The target is the UPF0102 protein GCWU000321_00537, from Veillonellaceae.

Target sequence: MGNTAFGRMGEDRACLYLEEKGMTLVTRNFRCKHGEIDLIMKDGSVFVFIEVKTRRSRLYGEPIEAVTVYKQRHIRYTAEVFLLARHLHDVRIRFDVVEVMMAPGRAVRLRHTRNAF

Starting minibinder sequence: MSKDEKYGDPLSDFSPEEKEKFLEAISKIVDELKKKGEVTLSEFLKELRARAPEELDKFIKFIEENQ

Backbone model:
């Protein structure tokens, strides 16, 4: 269920945050049969494939929830489909995670982990 | 970009075993290329061709035919 209103709000906030940091959006919710990628962005010349995790955590210092090995494999596969279809042979790529923590009565907090997997 | 880019099933002709092997190979190659500090499609394809040439040929053929 990757399309709840809560999850979509988290993706919107992640995208805005990363754009404010100078990244540019290429596409959202890129899908193929065996996987999907929440955000594909450019950081300079680097193509960044981003998994967005949206949480209602209220605990300070809670560790980043890991992307499962299963999910990592499918995101990596999906990224290769994207690159091959776009003929992007020599661009550098990386895989990031953005956690978006949204709780009632609290400011939204984001944690961006570069090169997470 | 306003449109979703969706592709069919590039692995449709793979057995379940071939599919699992292919996905695992992709992740192992990405892990190795990260250690070298350079992950690109060119380096990825070079490594995948050495490990799973027939599967790679099927994969590429499907994507080229469905563009």
């Amino acid at each position: 269920m990757g399309n709840t209103a809560f999850g979509r709000m988290g993706e919107d906030r992640a995208c805005l945050y990363l754009e404010e940091k100078g990244m540019t959006l290429v596409t959202r919710n890129f899908r193929c049969k065996h996987g999907e990628i929440d955000l594909i962005m450019k950081d300079g010349s680097v193509f960044v494939f981003i998994e967005v995790k949206t949480r209602r955590s209220r605990l300070y210092g809670e560790p980043i929830e890991a992307v499962t090995v299963y999910k990592q494999r499918h995101i990596r596969y999906t990224a290769e489909v994207f690159l091959l279809a776009r003929h992007l042979h020599d661009v550098r790529i990386r895989f990031d995670v953005v956690e978006v923590m949204m709780a009632p009565g609290r400011a939204v907090r984001l944690r961006h982990t570069r090169n997470a997997f | 970009m306003s449109k979703d880019e969706k592709y069919g099933d590039p692995l449709s002709d793979f057995s379940p075993e071939e599919k699992e092997k292919f996905l695992e190979a992709i992740s192992k190659i990405v892990d190795e290329l990260k250690k070298k500090g350079e992950v690109t499609l060119s380096e990825f394809l070079k490594e995948l061709r050495a490990r799973a040439p027939e599967e790679l040929d099927k994969f590429i053929k499907f994507i080229e035919e469905n563009q």

Every structure and binding change here is a computer's prediction, not a measurement.

We begin with Y7T and F44Q in the binder, and this variant is predicted to bind far worse. In the starting design, loop residue Y7 lies against the target's F30, V81 and A85, while F44 in helix 2 rests on the target's E80. With both rings replaced by smaller, polar side chains, the binder has no reliable placement. Lost packing is a plausible cause, though we can't separate the substitutions. The starting design remains the parent, the best so far and the one we build on.

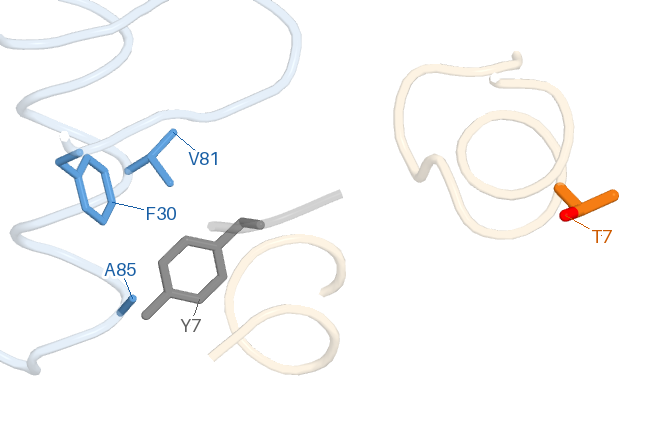
Y7T, overlaid on the parent's pose, with the old side chain gray, the new one orange, and target residues F30, V81 and A85 blue. The close-ups each come from a single predicted structure, whose polar contacts are dashed; only those that persist from model to model count as bonds in the text.

Next is F14M, which is predicted to bind better. Neither side chain at this loop position keeps contact with the target, so the effect is presumably indirect. Helix 1 becomes more involved: L23 reaches target H74, E24 forms a salt bridge with target R73, and S27 leans on that same arginine. Meanwhile, binder Y7 loses its packing. This variant becomes the parent.

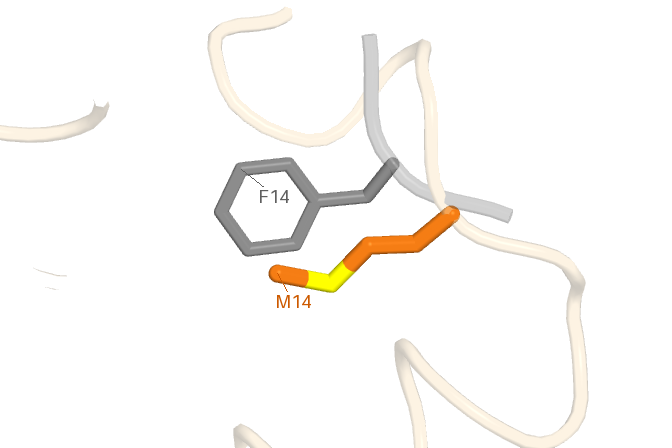
F14M, with no target residue near enough to draw.

With D31E and I63M, we get what is expected to be a much weaker binder. The parent's D31, in helix 1, pairs with target R76, and its I63, in helix 3, sits against target L84 and A85. The substitutions preserve charge and hydrophobicity respectively, yet no dependable complex emerges. Perhaps a longer side chain fits poorly at one site or both. We keep neither.

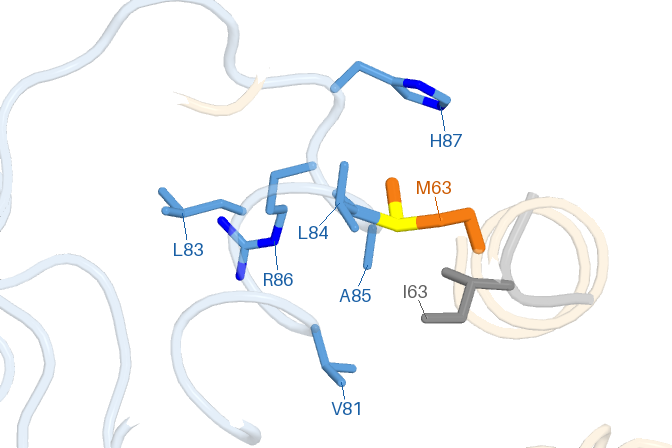
I63M beside target residues including V81, L84 and A85.

Now take V30F with L41Q: the variant is predicted to bind better. In helix 1, V30 touches only target R76, whereas the phenylalanine also reaches E80, I93 and F95, apparently filling space between the target's helix and strand. In helix 2, glutamine gives up leucine's contacts with target L84 and L88, but its amide hydrogen-bonds to E80. Its backbone also switches partners, from target H89 to V91. Either substitution could supply the gain, and both carry forward.

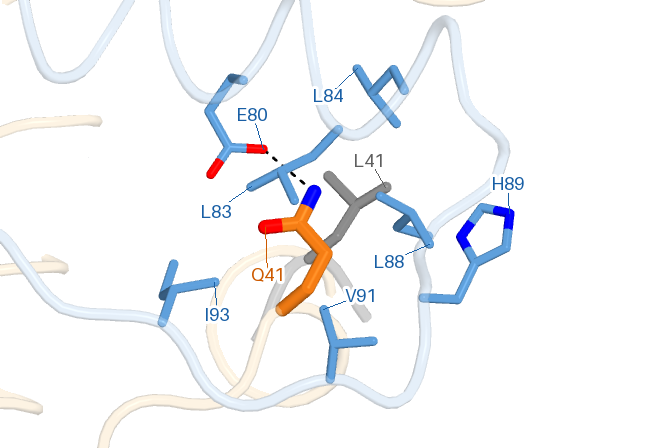
L41Q among target residues E80, L83, L84, L88, H89, V91 and I93.

D9A and L11I together are predicted to bind about as well as the parent. Both lie in the binder's opening loop. Alanine loses aspartate's packing against target K33 and H34, but still hydrogen-bonds to H34 through its backbone. Isoleucine leaves H34 and stays on target Y77. Packing against that histidine therefore seems dispensable. The parent is unchanged.

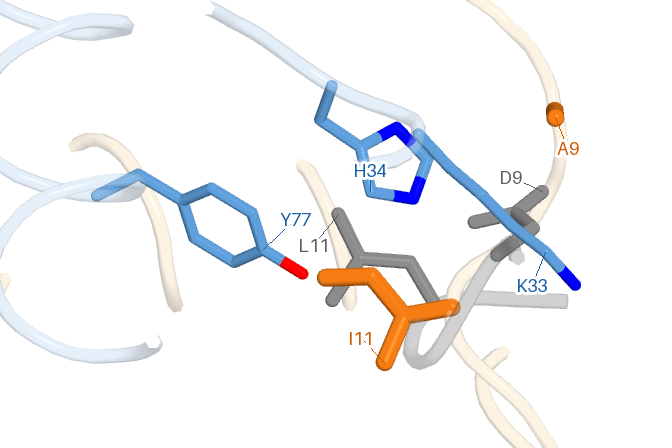
D9A and L11I near target K33, H34 and Y77, with the parent overlaid on the new pose.

The variant carrying F44S and F59Y is expected to be a far weaker binder. The parent's F44 covers target E80, and F59 in helix 3 nestles among target Y77, E80, V81 and L84. Serine removes a large nonpolar surface, while tyrosine adds a hydroxyl that may be costly to bury. With no trustworthy arrangement to inspect, we can't say which matters more, and both are dropped.

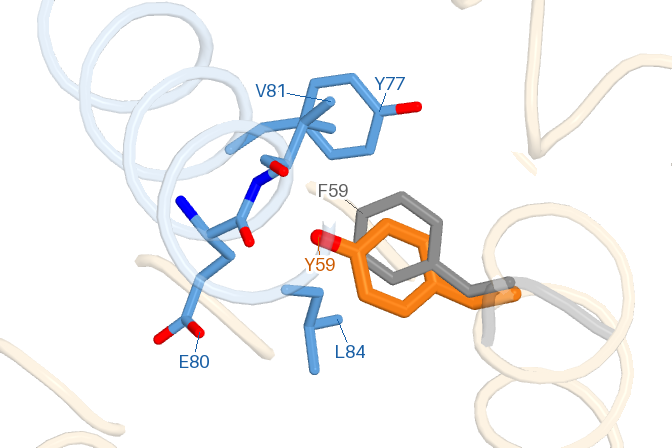
F59Y with target residues Y77, E80, V81 and L84.

Combining L11F with T40I gives a variant predicted to bind better. The new F11 keeps target Y77 and lets go of H34, and in the loop before helix 2, I40 only grazes the target where threonine lay against its R92. Those contacts hardly explain a gain. But nearby, binder G8 forms a backbone hydrogen bond with target K33, and binder P10 settles onto target Y77 and V81. The opening loop may simply be better seated. Both substitutions enter the parent.

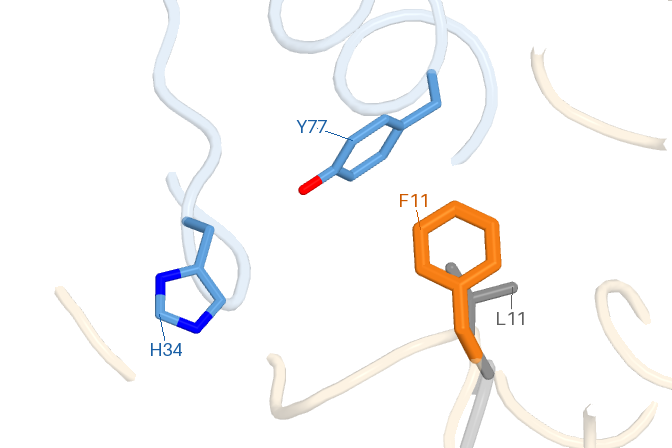
L11F alongside target H34 and Y77.

F30L with Q41D is predicted to bind much worse. The binder's F30 now spans target R76, I93, F95 and F117, and its Q41 hydrogen-bonds to target E80. Leucine offers less surface than the ring, and aspartate would put a negative charge near that glutamate. Either could explain why the variant finds no convincing position on the target. We stay with the parent.

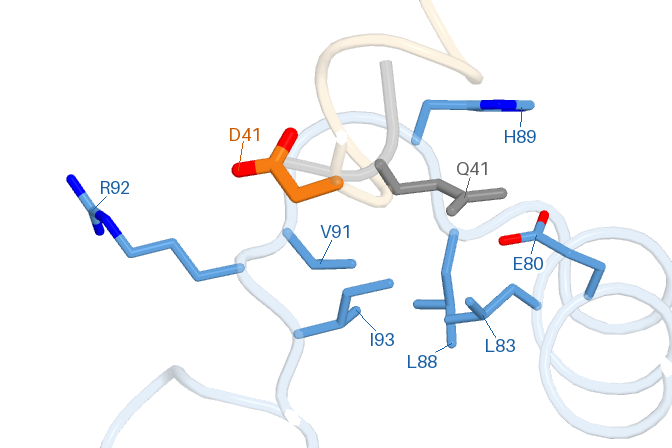
Q41D, overlaid on the parent's pose, near target residues including E80, L83, H89 and V91.

For D4G and I63V, the expectation is a binder of much the same strength. Glycine surrenders the opening loop's salt bridge with target R31 and merely brushes R28. In helix 3, valine preserves isoleucine's contacts with target V81, L84 and A85. This suggests that the salt bridge adds little, and that a smaller beta-branched side chain serves at position 63. Neither substitution is adopted.

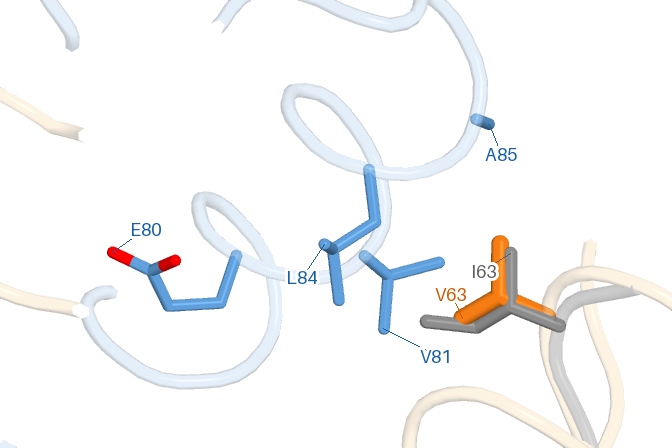
I63V facing target E80, V81, L84 and A85.

Pair G37N with I63Y, and the variant is predicted to bind far worse. Binder G37, in the loop after helix 1, has no lasting target contact, and asparagine only skims target R94 and N115. Tyrosine holds target V81 and L84 but loses A85, and binder G8 loses its backbone bond to target K33. The bulky ring may shift the binder, or the turn may need glycine's flexibility. The parent stands.

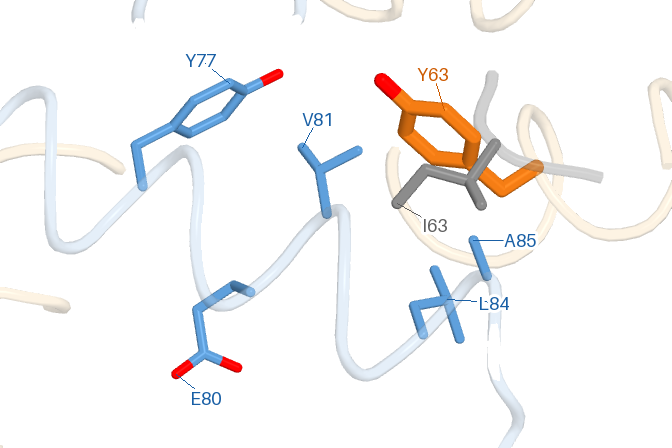
I63Y with target residues Y77, E80, V81, L84 and A85.

I40N with I63L is expected to be a weaker binder. Position 40 stays at the fringe of the interface. Leucine at 63 keeps target V81 and L84 but misses A85, and the binder's neighboring I60 comes off L84. Leucine and isoleucine are the same size, so branching may matter here, although the asparagine could contribute too. We set both aside.

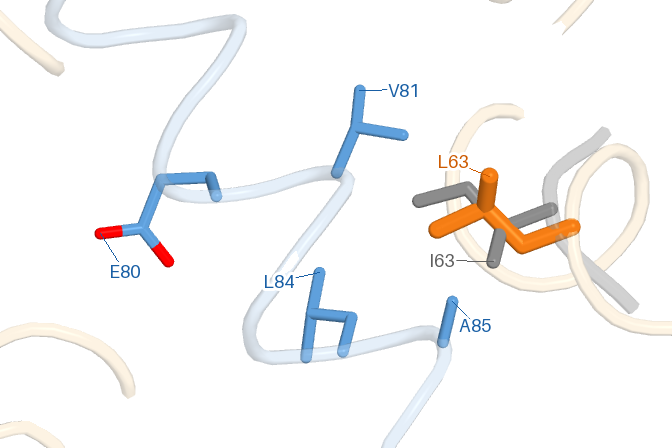
I63L next to target E80, V81, L84 and A85.

The variant with K34L and L45W is predicted to bind much worse. In helix 1, K34 hydrogen-bonds to the backbone of target N115 and lies along F117. Leucine's side chain can't make that bond and scarcely reaches the target. In helix 2, tryptophan expands on L45's contact with target L84, adding L83, L88, H89 and a hydrogen bond to E80. So added contacts need not help: the lost lysine or crowding by the indole may outweigh them. Neither is retained.

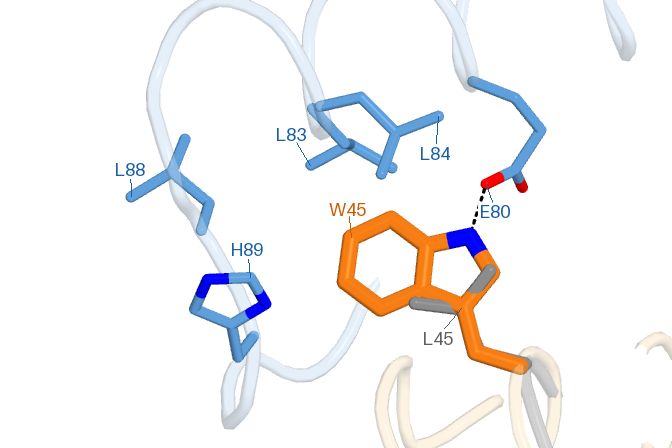
L45W among target E80, L83, L84, L88 and H89.

Introduce E20Q and F30I, and the variant is predicted to bind far worse. Both sit in helix 1, where the parent's E20 forms a salt bridge with target R73 and its F30 lies against target R76, I93, F95 and F117. Glutamine removes the charge, and isoleucine probably can't cover what the ring does. The variant's placement is too uncertain to read contacts from. The resemblance to the F30L variant points toward the ring, but neither variant changes it alone. The parent remains as it is.

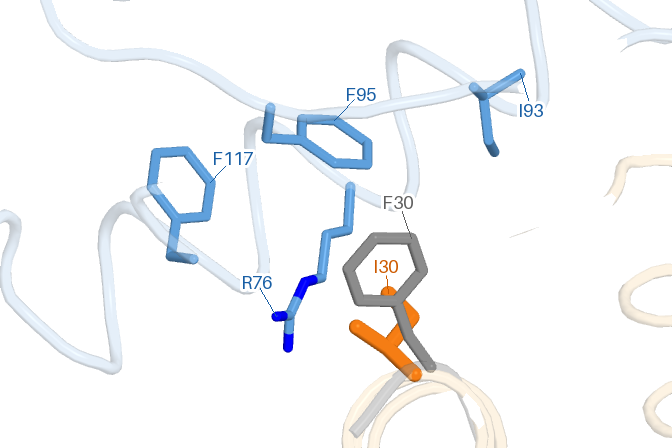
F30I, overlaid on the parent's pose, with target residues R76, I93, F95 and F117.

From P10M and V39W, a far weaker binder is expected. Methionine keeps proline's contacts with target Y77 and V81 but loses C32, and the backbone bond from binder G8 to target K33 disappears. Proline's rigidity may help shape that loop. Tryptophan, in the loop before helix 2, retains valine's backbone bond and packing with target I93, so its contacts show no obvious penalty, though its bulk could carry one. We keep the parent.

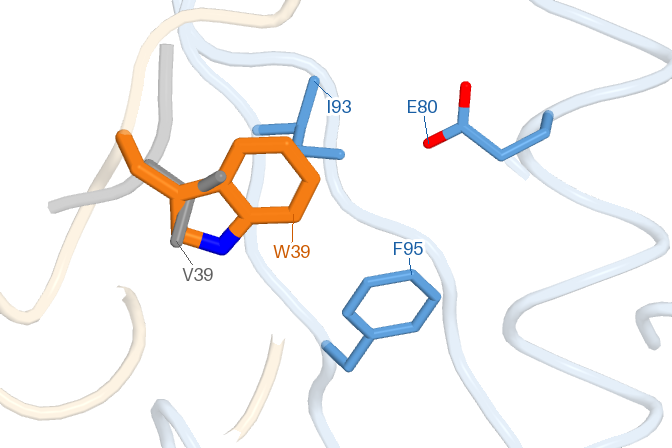
V39W near target E80, I93 and F95.

G8D together with F62Y is predicted to bind worse. Aspartate at 8 loses glycine's backbone bond to target K33, while binder Y7 slips off target C32 and binder P10 off target V81. Position 62, in helix 3, has no consistent target contact with either ring. Glycine may permit a loop shape that aspartate disfavors, but an indirect effect of the tyrosine remains possible. Both are left behind.

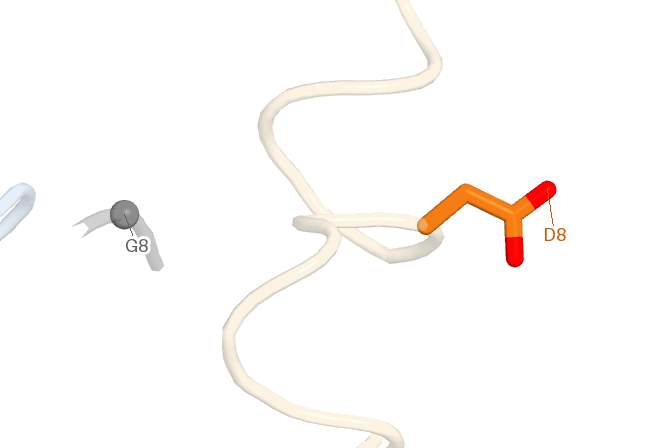
G8D, with the parent overlaid on the new pose and no target residue near enough to draw.

D9E and Q41N yield a variant expected to be a weaker binder. Position 9 moves from target K33 to a hydrogen bond with H34, and binder Y7 loses its packing against the target's F30, C32 and V81. Asparagine at 41 keeps the backbone bond to target V91, but trades the bond to target E80 for one to the backbone of L88. This pair alone can't tell us which change is costly, and the parent stays.

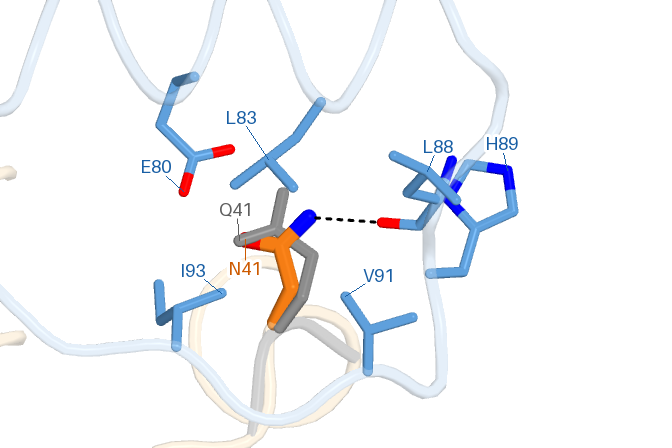
Q41N among target E80, L83, L88, H89, V91 and I93.

On its own, Q41N is predicted to leave binding essentially unchanged. The shorter amide again exchanges target E80 for the backbone of L88, while holding on to L83 and V91. One hydrogen bond seems able to stand in for the other, which makes D9E the likelier source of the previous loss, perhaps by unsettling the opening loop. The parent keeps its glutamine.

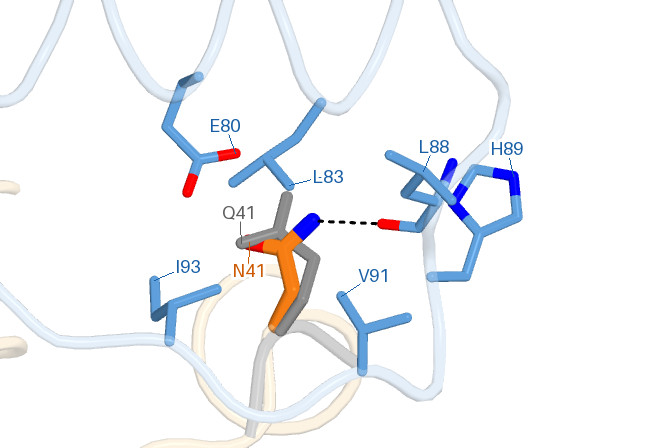
Q41N as a single substitution, beside target E80, L83, L88, H89, V91 and I93.

When V39A accompanies Q41N, the variant is predicted to bind worse. The asparagine behaves just as it does alone. Alanine preserves the backbone bond to target I93 but loses valine's packing against it, and neighboring binder E38 loses its salt bridge with target R92. Since Q41N alone is neutral, trimming the valine is the probable cause. We take neither forward.

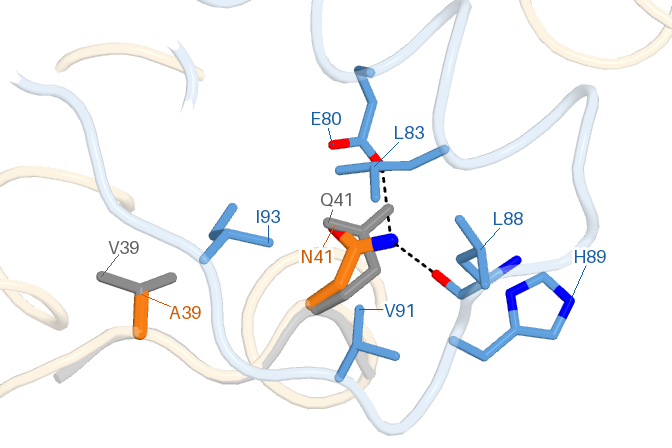
Q41N and V39A near target residues including E80, L88, V91 and I93.

E20Q with I63Y is expected to be a much weaker binder. Glutamine makes only glancing contact with target R73, where glutamate forms a salt bridge. Tyrosine touches target V81 but loses L84 and A85. As in the earlier I63Y variant, the opening loop lets go of target C32 at Y7, K33 at G8 and Y77 at P10. That repetition suggests the large ring displaces the binder, though the lost charge may add to the cost. Both are discarded.

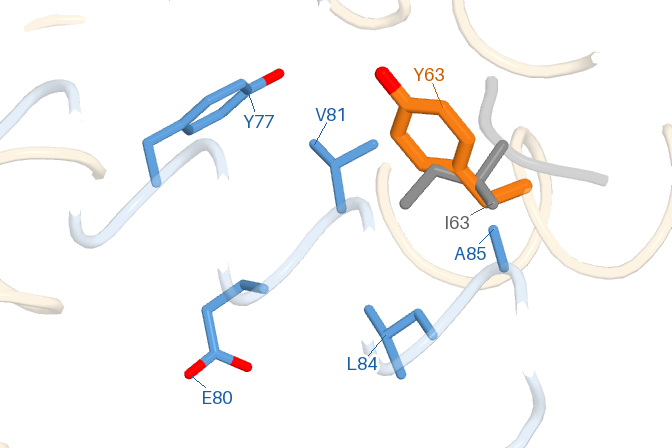
I63Y facing target Y77, E80, V81, L84 and A85.

The best design overall is therefore the parent carrying L11F, F14M, V30F, T40I and L41Q. It is predicted to bind far better than the starting design, and its interface is modelled with confidence.

Final sequence: MSKDEKYGDPFSDMSPEEKEKFLEAISKIFDELKKKGEVIQSEFLKELRARAPEELDKFIKFIEENQ

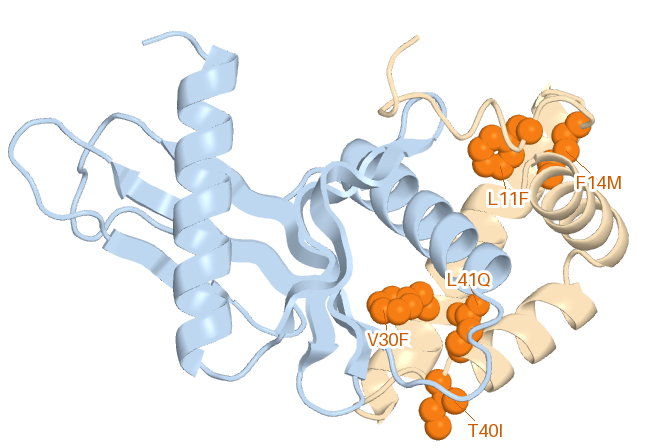
The final complex, with the target pale blue, the binder pale orange, and the side chains that differ from the start as orange spheres.

So what does this target want from a binder? Along the target helix bearing Y77, E80, V81, L84 and A85, the predictions favor a close-fitting nonpolar surface: phenylalanines at binder positions 44 and 59, and a beta-branched isoleucine or valine at 63. They favor a phenylalanine at 30, reaching toward target I93 and F95, a valine at 39 against I93, and a neutral amide, glutamine or asparagine, at 41. In the opening loop, they favor Y7, G8 and P10 seated beside target C32 and K33, with F11 on target Y77 and a methionine at 14 that seems to help indirectly. Around the edge, the best design keeps E20 and D31 opposite target R73 and R76, and K34 on the backbone of target N115.

The predictions argue against shrinking the rings at 7, 30 and 44, putting bulkier residues at 39, 45 or 63, cutting 39 down to alanine, or placing an acid at 41 near target E80. Most of those warnings come from paired substitutions, so the share belonging to any one position remains an inference.